The target was a thioredoxin domain-containing protein from Neoptera, possibly a single domain of it.

Target sequence: MLKTSKIFGLRGIFSKSVSSTSASAKSFVIKDHYEFDKKVVNSDVPVIVNFHAEWCDPCKILTPLMETLLSDTKDVNLAVIDVDNNYDLVETFEVKAVPAVLAFRNGVVIDKFIGLIDNKVIEELINKLKVKQV

Starting nanobody, numbered sequentially along the chain: QVQLQESGGGLVQAGGSLRLSCAASRSNISFYDMNWYRQPPGMQRELVATIYTGGITEYADSVKGRFTISRDRARNTVYLQMNSLKPEDTGVYYCNAKRWGGGPSGTEEYWGQGTQVTVSS

The predicted pose of the binder on its target:
């Protein structure tokens, strides 16, 4: 399991709907290593991290699928990383191909998938992340 | 380096069926998105079907419901089952293996030599 660096700091901003409820998972575009540490490593909830690129055709299938499957889940966040803008993160997590999905809980990588995974695998991952660890 | 060899093409009457095979060697097909392309006479090569690493499949609109892509990981082989063939399906069919690297220069793509499919009316 890959370890990530930790930076102490303020927690990420929780998005809030103008309606009466905020039931959806938060989705973040990660711009650099500092934002990754803040919003992924130091997150209060598990985070699914989607590594993608504009030149990656299967990424165009996975990204909307992830957004759909996570839209009704408040207990798991989605972080989106463009590999062309985050070479240090690509190297750190050994993302040798795109799309890639990593799952983080308490700053630790729990799962890693390379290539286009289907909705069944994503749903199983979401359920795994919701189960509290003792 | 992946090597790809297509087989199973031939001459068939409209309404008939063919099964194309793409045998891979020197690498495992599980690491690649596997594609079938075709090149009709005098036309550009076009994507027909894809099976992604995780098993999701996609098809061109012109073949949906008639063609099925599948793979046999034990035999390191990808198939294209082509049913209800039309004269418009005539062309050279190519197997393609593609892996999308962590950057654009890391993307790998390999082609077979092609197999001719001819559908007579």
């Amino acid at each position: 399991m890959l370890k990530t660096s930790k930076i102490f700091g303020l927690r990420g901003i929780f998005s809030k709907s103008v309606s009466s409820t905020s039931a959806s998972a938060k989705s973040f575009v990660i711009k650099d290593h500092y934002e990754f540490d803040k919003k992924v490593v130091n997150s209060d909830v598990p985070v699914i991290v989607n590594f993608h690129a504009e030149w990656c055709d299967p990424c165009k299938i996975l990204t909307p699928l992830m957004e759909t499957l996570l839209s009704d889940t408040k207990d798991v966040n989605l972080a989106v990383i463009d590999v062309d803008n985050n070479y240090d993160l690509v190297e750190t997590f050994e993302v040798k191909a795109v799309p890639a999905v990593l799952a983080f809980r308490n700053g630790v990588v729990i799962d890693k998938f390379i290539g286009l995974i289907d909705n069944k695998v994503i749903e199983e991952l979401i359920n795994k992340l919701k189960v509290k660890q003792v | 380096q992946v090597q790809l060899q297509e087989s199973g093409g031939g001459l068939v009457q409209a309404g008939g069926s063919l099964r194309l095979s793409c045998a891979a060697s020197r690498s495992n097909i599980s690491f690649y998105d596997m594609n079938w392309y075709r090149q009709p006479p005098g036309m550009q090569r076009e994507l027909v079907a894809t099976i992604y690493t995780g098993g999701i499949t996609e098809y061109a609109d012109s073949v949906k419901g008639r063609f099925t892509i599948s793979r046999d990981r034990a035999r390191n082989t990808v198939y294209l089952q082509m049913n209800s063939l039309k004269p418009e399906d005539t062309g050279v069919y190519y197997c393609n293996a593609k892996r999308w690297g962590g950057g654009p220069s890391g993307t790998e793509e390999y082609w077979g030599q092609g197999t001719q499919v001819t559908v007579s009316s």

All structures and binding effects were computed rather than measured, so however plausible they seem, they remain predictions.

## Mutant 1: Y52F, G101I

The binder's Tyr52, in CDR2, packed against target Pro58, Ile61 and Leu116, while Gly101, in CDR3, only grazed target Trp55 and Lys96 to Val98. For this binder, Y52F with G101I was predicted to hinder binding severely. No reliable pose emerged, so the lost hydroxyl and the added bulk could not be told apart as causes. The starting design remained the parent.

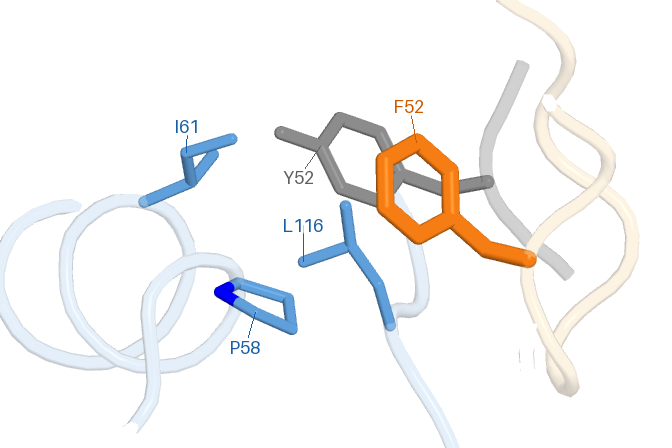
Y52F beside target Pro58, Ile61 and Leu116, with the old side chain gray, the new one orange and target residues blue. Here and below, any dashes link polar atoms that lie close in one sampled model; the discussion ignores those that don't recur across predictions.

## Mutant 2: F31D, W100Y, G103I

Binder Phe31 (CDR1) and Gly103 (CDR3) had no persistent target contacts. Trp100 (CDR3) lay against target Trp55, Cys56, Asp57, Pro58 and Val98, hydrogen-bonding with Val98 backbone to backbone. The mutant was flagged as probably much tighter than the parent, and replaced it.

Tyr100 kept most of that packing and the backbone bond, and added a hydrogen bond to target Asp57. Ile103 reached target Val90, Glu94 and Val95, while Asp31 made no lasting contact. Binder Lys98 formed a salt bridge with target Asp57 and binder Ser105 bonded to target Asp84, although CDR2 lost its hydrogen bonds to target Leu116. New nonpolar burial and polar pairing around CDR3 plausibly contributed, but no mutation could be credited individually.

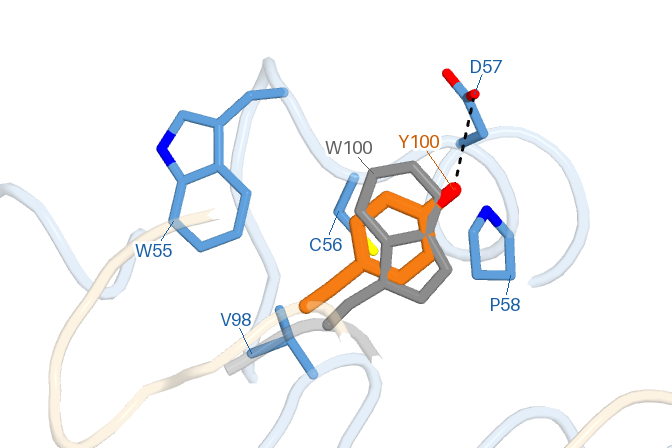
W100Y with target Trp55, Cys56, Asp57, Pro58 and Val98.

## Mutant 3: D33L, I103G

Binder Asp33, in CDR1, barely reached target Pro58, and Ile103 rested on target Val90, Glu94 and Val95. The binder with D33L and I103G was a far weaker predicted hit than the parent, which was kept. It could not be placed on the target with confidence. Stripping away the isoleucine's packing was a plausible cause, but so was losing the aspartate.

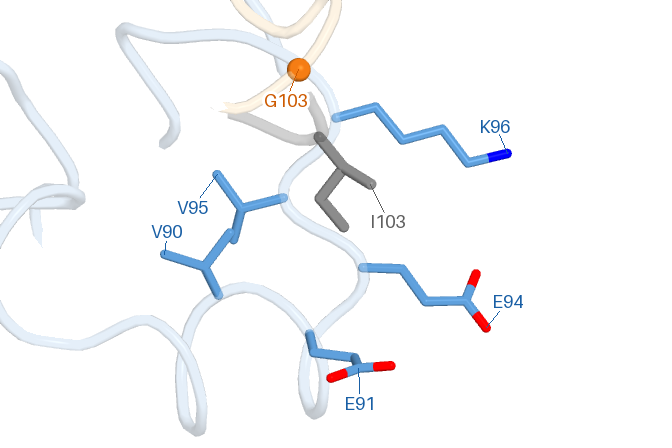
I103G, laid onto the parent's pose, near target Val90, Glu94 and Val95.

## Mutant 4: I56V

Binder Ile56, in CDR2, packed against target Leu116, Ile117 and Asp118. Variant I56V showed essentially no change in computed affinity and was not carried forward. Valine touched the same residues, suggesting that a branched aliphatic side chain one carbon shorter covered this loop adequately.

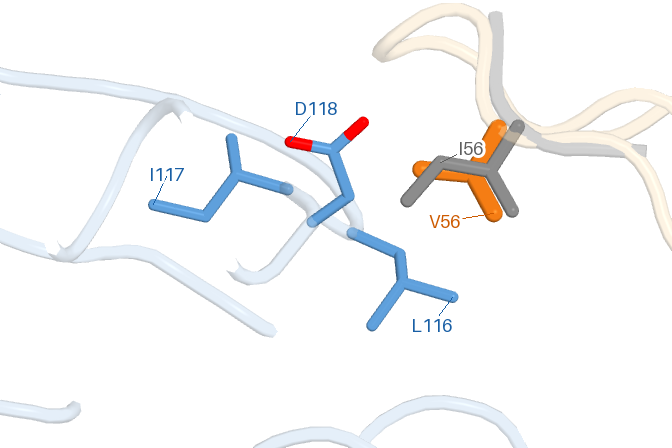
I56V with target Leu116, Ile117 and Asp118.

## Mutant 5: G102P

Binder Gly102, in CDR3, made a backbone-to-backbone hydrogen bond with target Lys96. For this binder, G102P was predicted to help binding, and the mutant became the parent.

Proline, which has no amide hydrogen, gave up that bond and instead packed on target Val90 and Lys96. Binder Thr53 and Gly54 regained hydrogen bonds to the target's Leu116 backbone, and binder Arg99 settled on target Ala97, while the Lys98 salt bridge and some packing elsewhere disappeared. The ring probably supplied nonpolar surface while restraining a flexible, glycine-rich loop.

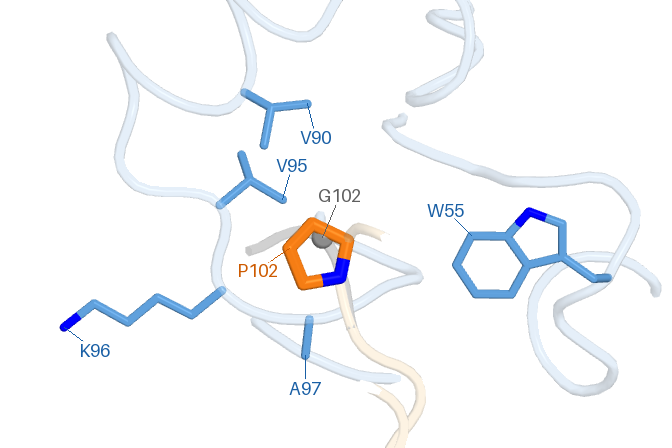
G102P among target Val90, Val95, Lys96 and Ala97.

## Mutant 6: D33E, I56V

Binder Asp33 brushed target Pro58, and Ile56 lay on target Leu116 and Asp118. The pair D33E and I56V was flagged as probably much looser than the parent and was discarded. Both new residues kept those contacts, but binder Thr53 lost its bond to the target's Leu116 backbone. Since I56V alone had been neutral in the previous parent, suspicion fell on D33E, although its faint contact did not explain so large an effect.

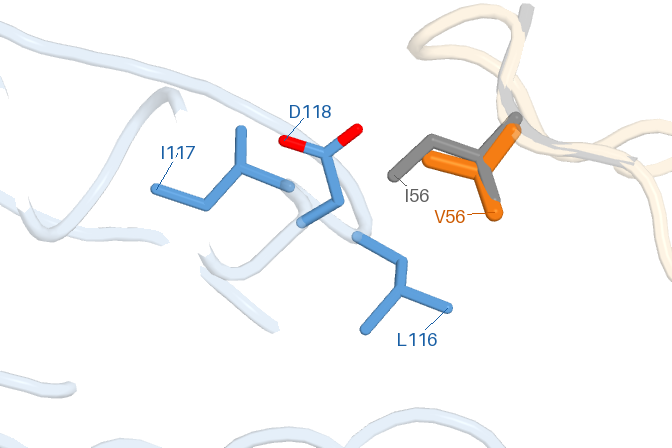
I56V near target Leu116, Ile117 and Asp118, with the parent laid onto the new pose.

## Mutant 7: Y52N

The ring of binder Tyr52 spanned target Pro58, Ile61 and Leu116. The binder with Y52N was predicted to be a much weaker hit than the parent, which stayed in place.

Of those partners, Asn52 reached only Leu116. The neighboring Thr53 and Gly54 lost their hydrogen bonds to that residue's backbone, and small packing gains elsewhere did not compensate. A short polar side chain apparently could neither cover this hydrophobic patch nor hold CDR2 against it.

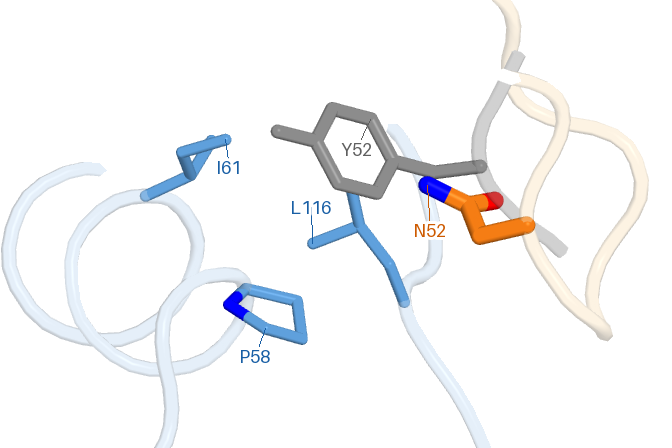
Y52N with target Pro58, Ile61 and Leu116.

## Mutant 8: G54H, G101V

Binder Gly54, in CDR2, was hydrogen-bonded backbone to backbone with target Leu116, and Gly101 skimmed target Trp55 and Lys96 to Val98. The variant with G54H and G101V showed a gain in computed affinity and became the parent.

His54 bonded to the backbone of target Ile114 and packed on Gly115 and Ile117, whereas Val101 only grazed target Trp55 and Lys96. Binder Ile56, Tyr100 and Pro102 gained packing on target Ile117, Val98 and Val83, respectively. Binder Tyr52 left target Ile61, and the hydrogen bonds from Thr53 to target Leu116 and Tyr100 to target Asp57 lapsed. The histidine's wider coverage offered the more visible explanation, but valine might also have stiffened CDR3, and neither mutation was tested alone.

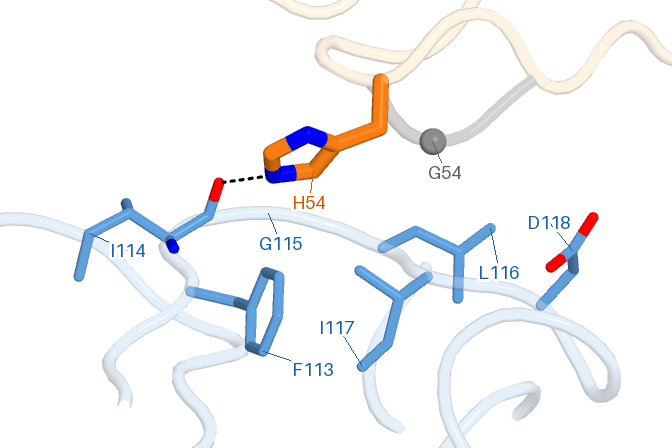
G54H beside the target stretch from Phe113 to Asp118.

## Mutant 9: G106S

Binder Gly106, in CDR3, lay at the fringe of target Trp55. For this binder, G106S was predicted to be binding-neutral, and glycine was retained. Serine stayed equally peripheral, while the adjacent Ser105 exchanged its hydrogen bond to target Trp55 for packing. A small side chain here seemed to add little.

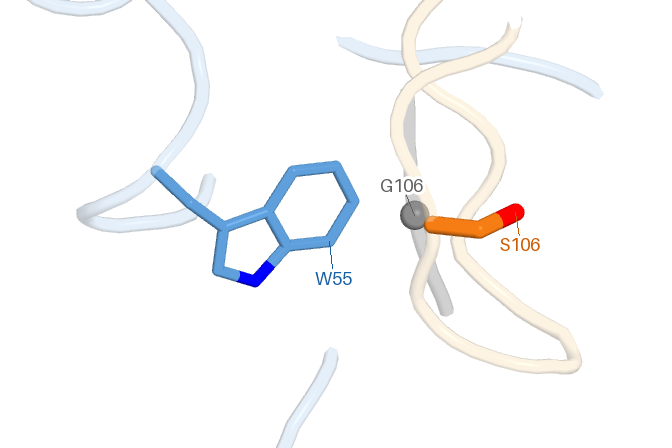
G106S near target Trp55.

## Mutant 10: I56E, R99L, P102A

Binder Ile56 covered target Leu116 to Asp118, Arg99 rested on target Ala97, and Pro102 packed on target Val83, Val90, Lys96 and Ala97. This combination was flagged as probably far looser than the parent and was dropped.

Glu56 bonded to the backbone of target Asp118, but left Leu116 and brought its negative charge close to that aspartate's. Leu99 hardly reached target Ala97. Ala102 recovered the backbone bond to target Lys96 but packed only on Val83. Charge repulsion and lost packing probably outweighed the new hydrogen bonds, in unknown proportions.

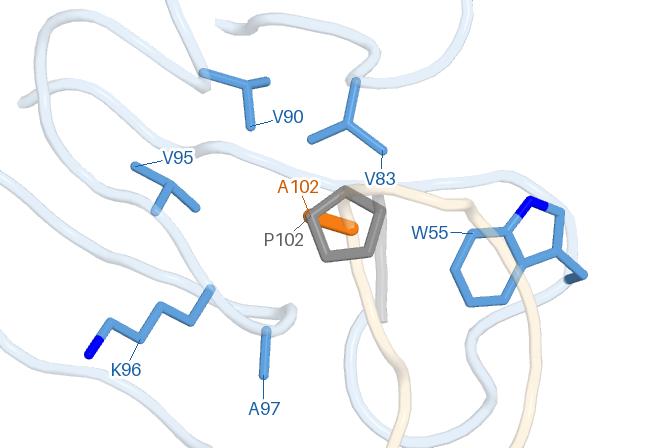
P102A among target Val83, Val90, Lys96 and Ala97.

## Mutant 11: Y100V, P102S, I103V

In CDR3, Tyr100 packed on target Trp55, Cys56, Pro58 and Val98, and Pro102 on target Val83, Val90, Lys96 and Ala97. Ile103 by now lay on target Tyr87, Val90 and Glu91. The binder with these mutations was a far weaker predicted hit, so the parent stood.

Val100 lost target Trp55 and Pro58, and Val103 lost target Glu91. Ser102 hydrogen-bonded to the target backbone from Val95 to Ala97 but no longer packed on Val90 or Ala97. Added polar contacts again seemed a poor exchange for nonpolar coverage, though no single mutation could be blamed.

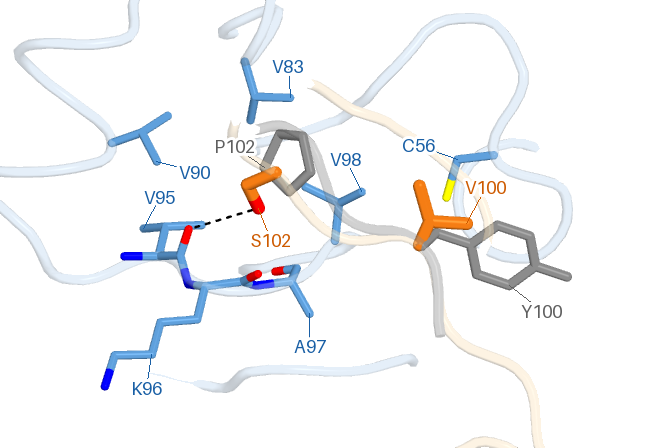
P102S and Y100V near target Cys56, Val83, Val90 and Val95 to Val98, with the parent laid onto the new pose.

## Mutant 12: Y52N, T53E, Y100V

Binder Tyr52 lay on target Pro58 and Leu116, Thr53 lightly touched target Ile114 to Leu116, and Tyr100 covered target Trp55, Cys56, Pro58 and Val98. This variant showed a large loss in computed affinity and was set aside. It yielded no dependable pose. Y52N alone had been very costly in an earlier parent, and removing the other aromatic ring beside target Pro58 probably compounded the damage. The role of T53E was unresolved.

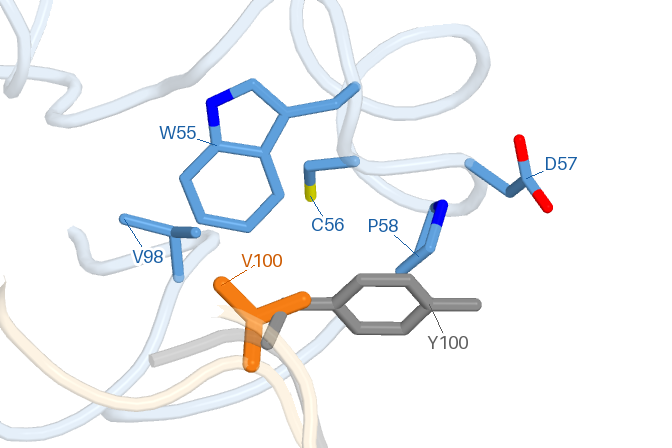
Y100V, laid onto the parent's pose, with target Trp55 to Pro58 and Val98.

## Mutant 13: H54Y

Binder His54 bonded to the backbone of target Ile114 and packed on Gly115 and Ile117. For this binder, H54Y was expected to leave binding about the same, and histidine was kept. Tyrosine preserved these interactions and extended its packing to target Phe113 and Ile114. Either polar aromatic residue apparently served, with no evident return on the extra surface.

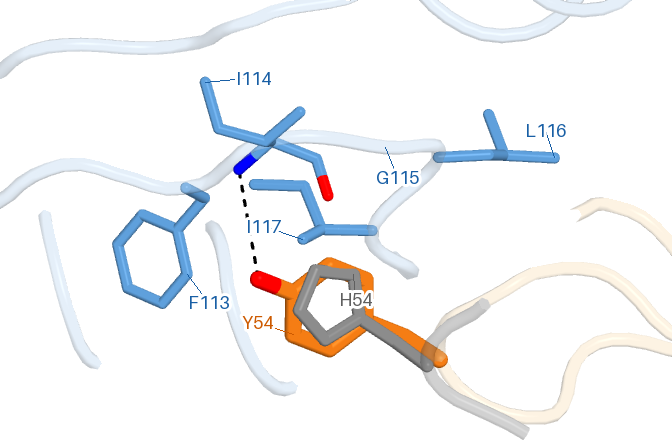
H54Y along target Phe113 to Ile117.

## Mutant 14: P102V

Binder Pro102 sat against target Val83, Val90, Lys96 and Ala97. P102V was flagged as probably looser than the parent and was not adopted.

Valine kept those partners, added target Val98 and restored the backbone bond to Lys96, so its own contacts did not explain the loss. Elsewhere some packing was gained, but binder Ile56 left target Ile117 and Arg99 left target Ala97. Proline's advantage may therefore have lain in fixing the loop's shape.

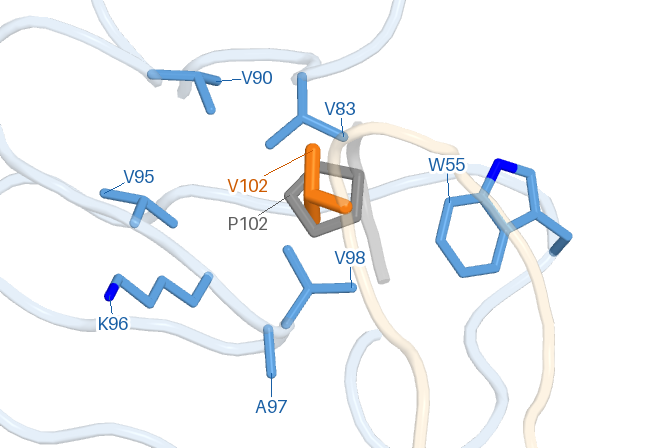
P102V among target Val83, Val90 and Lys96 to Val98.

## Mutant 15: D33M, S105N

Binder Asp33 was in marginal contact with target Pro58, and Ser105, in CDR3, hydrogen-bonded to target Trp55 and Asp84. The binder with D33M and S105N was predicted to be a much weaker hit, leaving the parent unchanged.

Met33 made no stable contact, and Asn105 merely packed on target Trp55. The Trp55 hydrogen bond had been dispensable in mutant 9, which pointed to the lost Asp84 bond, the replacement of Asp33, or both.

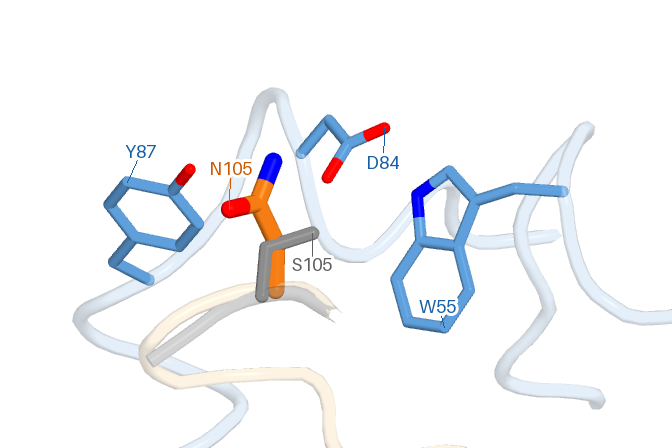
S105N with target Trp55, Asp84 and Tyr87.

## Mutant 16: I56Y, R99W, G106W

Binder Ile56 packed along target Leu116 to Asp118, Arg99 touched target Ala97, and Gly106 grazed target Trp55. This variant showed a steep drop in computed affinity and was not retained.

Tyr56 lay on target Ile61 and Leu116, abandoning Ile117 and Asp118. Trp99 packed on target Lys96 and Ala97, and Trp106 still scarcely met target Trp55. The large rings added little contact and perhaps fitted poorly, but their effects could not be separated.

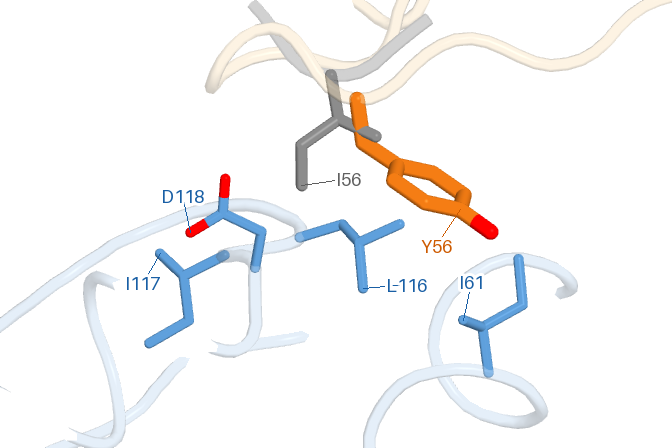
I56Y with target Ile61, Leu116, Ile117 and Asp118.

## Mutant 17: I56H, S105W

Binder Ile56 rested on target Leu116 to Asp118, and Ser105 bonded to target Trp55 and Asp84. For this binder, I56H with S105W was predicted to hinder binding greatly, and the parent was kept.

His56 only brushed target Leu116, and Trp105 held no steady contact. Binder Pro102 and Ile103 also lost packing on target Lys96 and Glu91, respectively. Both substitutions removed interactions, and the bulky tryptophan may have disturbed the rest of CDR3.

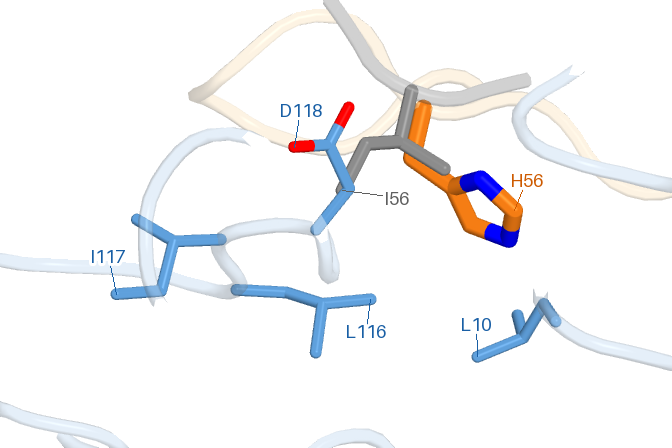
I56H near target Leu116, Ile117 and Asp118.

## Mutant 18: D33S, Y100W

Binder Asp33 just reached target Pro58, while Tyr100 packed on target Trp55, Cys56, Pro58 and Val98. The mutant was flagged as probably looser than the parent and was not taken up.

Ser33 made no lasting contact. Trp100 kept the backbone bond to target Val98 but traded packing on that residue for packing on Asp57. Tyrosine may have fitted better, although every mutant that replaced Asp33 had also fared worse, so the cause remained ambiguous.

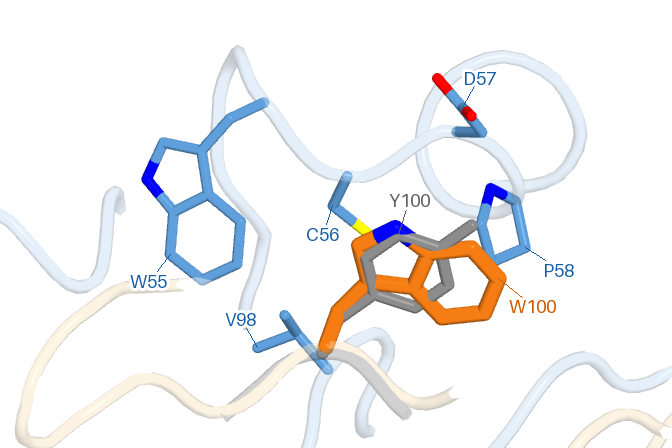
Y100W with target Trp55, Cys56, Asp57, Pro58 and Val98.

## Final design and target preferences

The best design was mutant 8, which carried F31D, G54H, W100Y, G101V, G102P and G103I. It had a confidently modelled interface and was predicted to bind far better than the starting nanobody.

Final sequence: QVQLQESGGGLVQAGGSLRLSCAASRSNISDYDMNWYRQPPGMQRELVATIYTHGITEYADSVKGRFTISRDRARNTVYLQMNSLKPEDTGVYYCNAKRYVPIPSGTEEYWGQGTQVTVSS

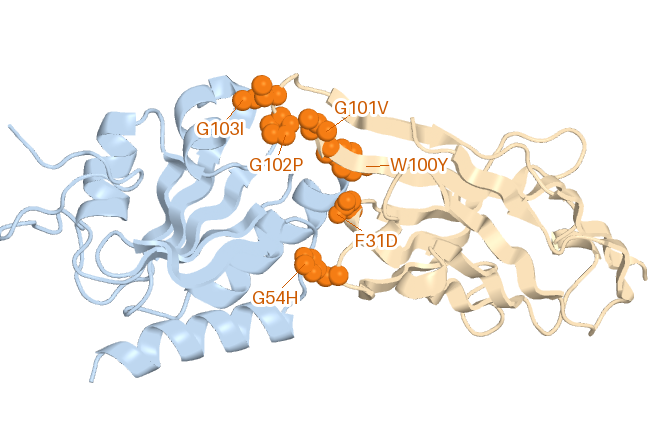
The final complex, with the target pale blue, the binder pale orange and side chains that differ from the start shown as orange spheres.

In CDR2, the predictions favored tyrosine at position 52 to cover target Pro58 and Leu116, histidine or tyrosine at 54 to bond to the target's Ile114 backbone, and isoleucine or valine at 56 along target Leu116 to Asp118.

In CDR3, they favored an aromatic residue at 100, with tyrosine in the best design, covering target Trp55, Cys56 and Pro58 and pairing with the Val98 backbone. Proline at 102 suited the surface formed by target Val83, Val90, Lys96 and Ala97. With less certainty, since they were never changed alone, the predictions also supported Arg99 on target Ala97, Ile103 against target Tyr87, Val90 and Glu91, and a small hydrogen-bonding serine at 105 near target Asp84.

The predictions disfavored a short polar residue at 52 and valine in place of Pro102. Combined mutants further cautioned against an acidic side chain near target Asp118, rings at 56, larger residues at 105, trading nonpolar packing for hydrogen bonds, and replacing binder Asp33, whose apparent importance its contacts never explained.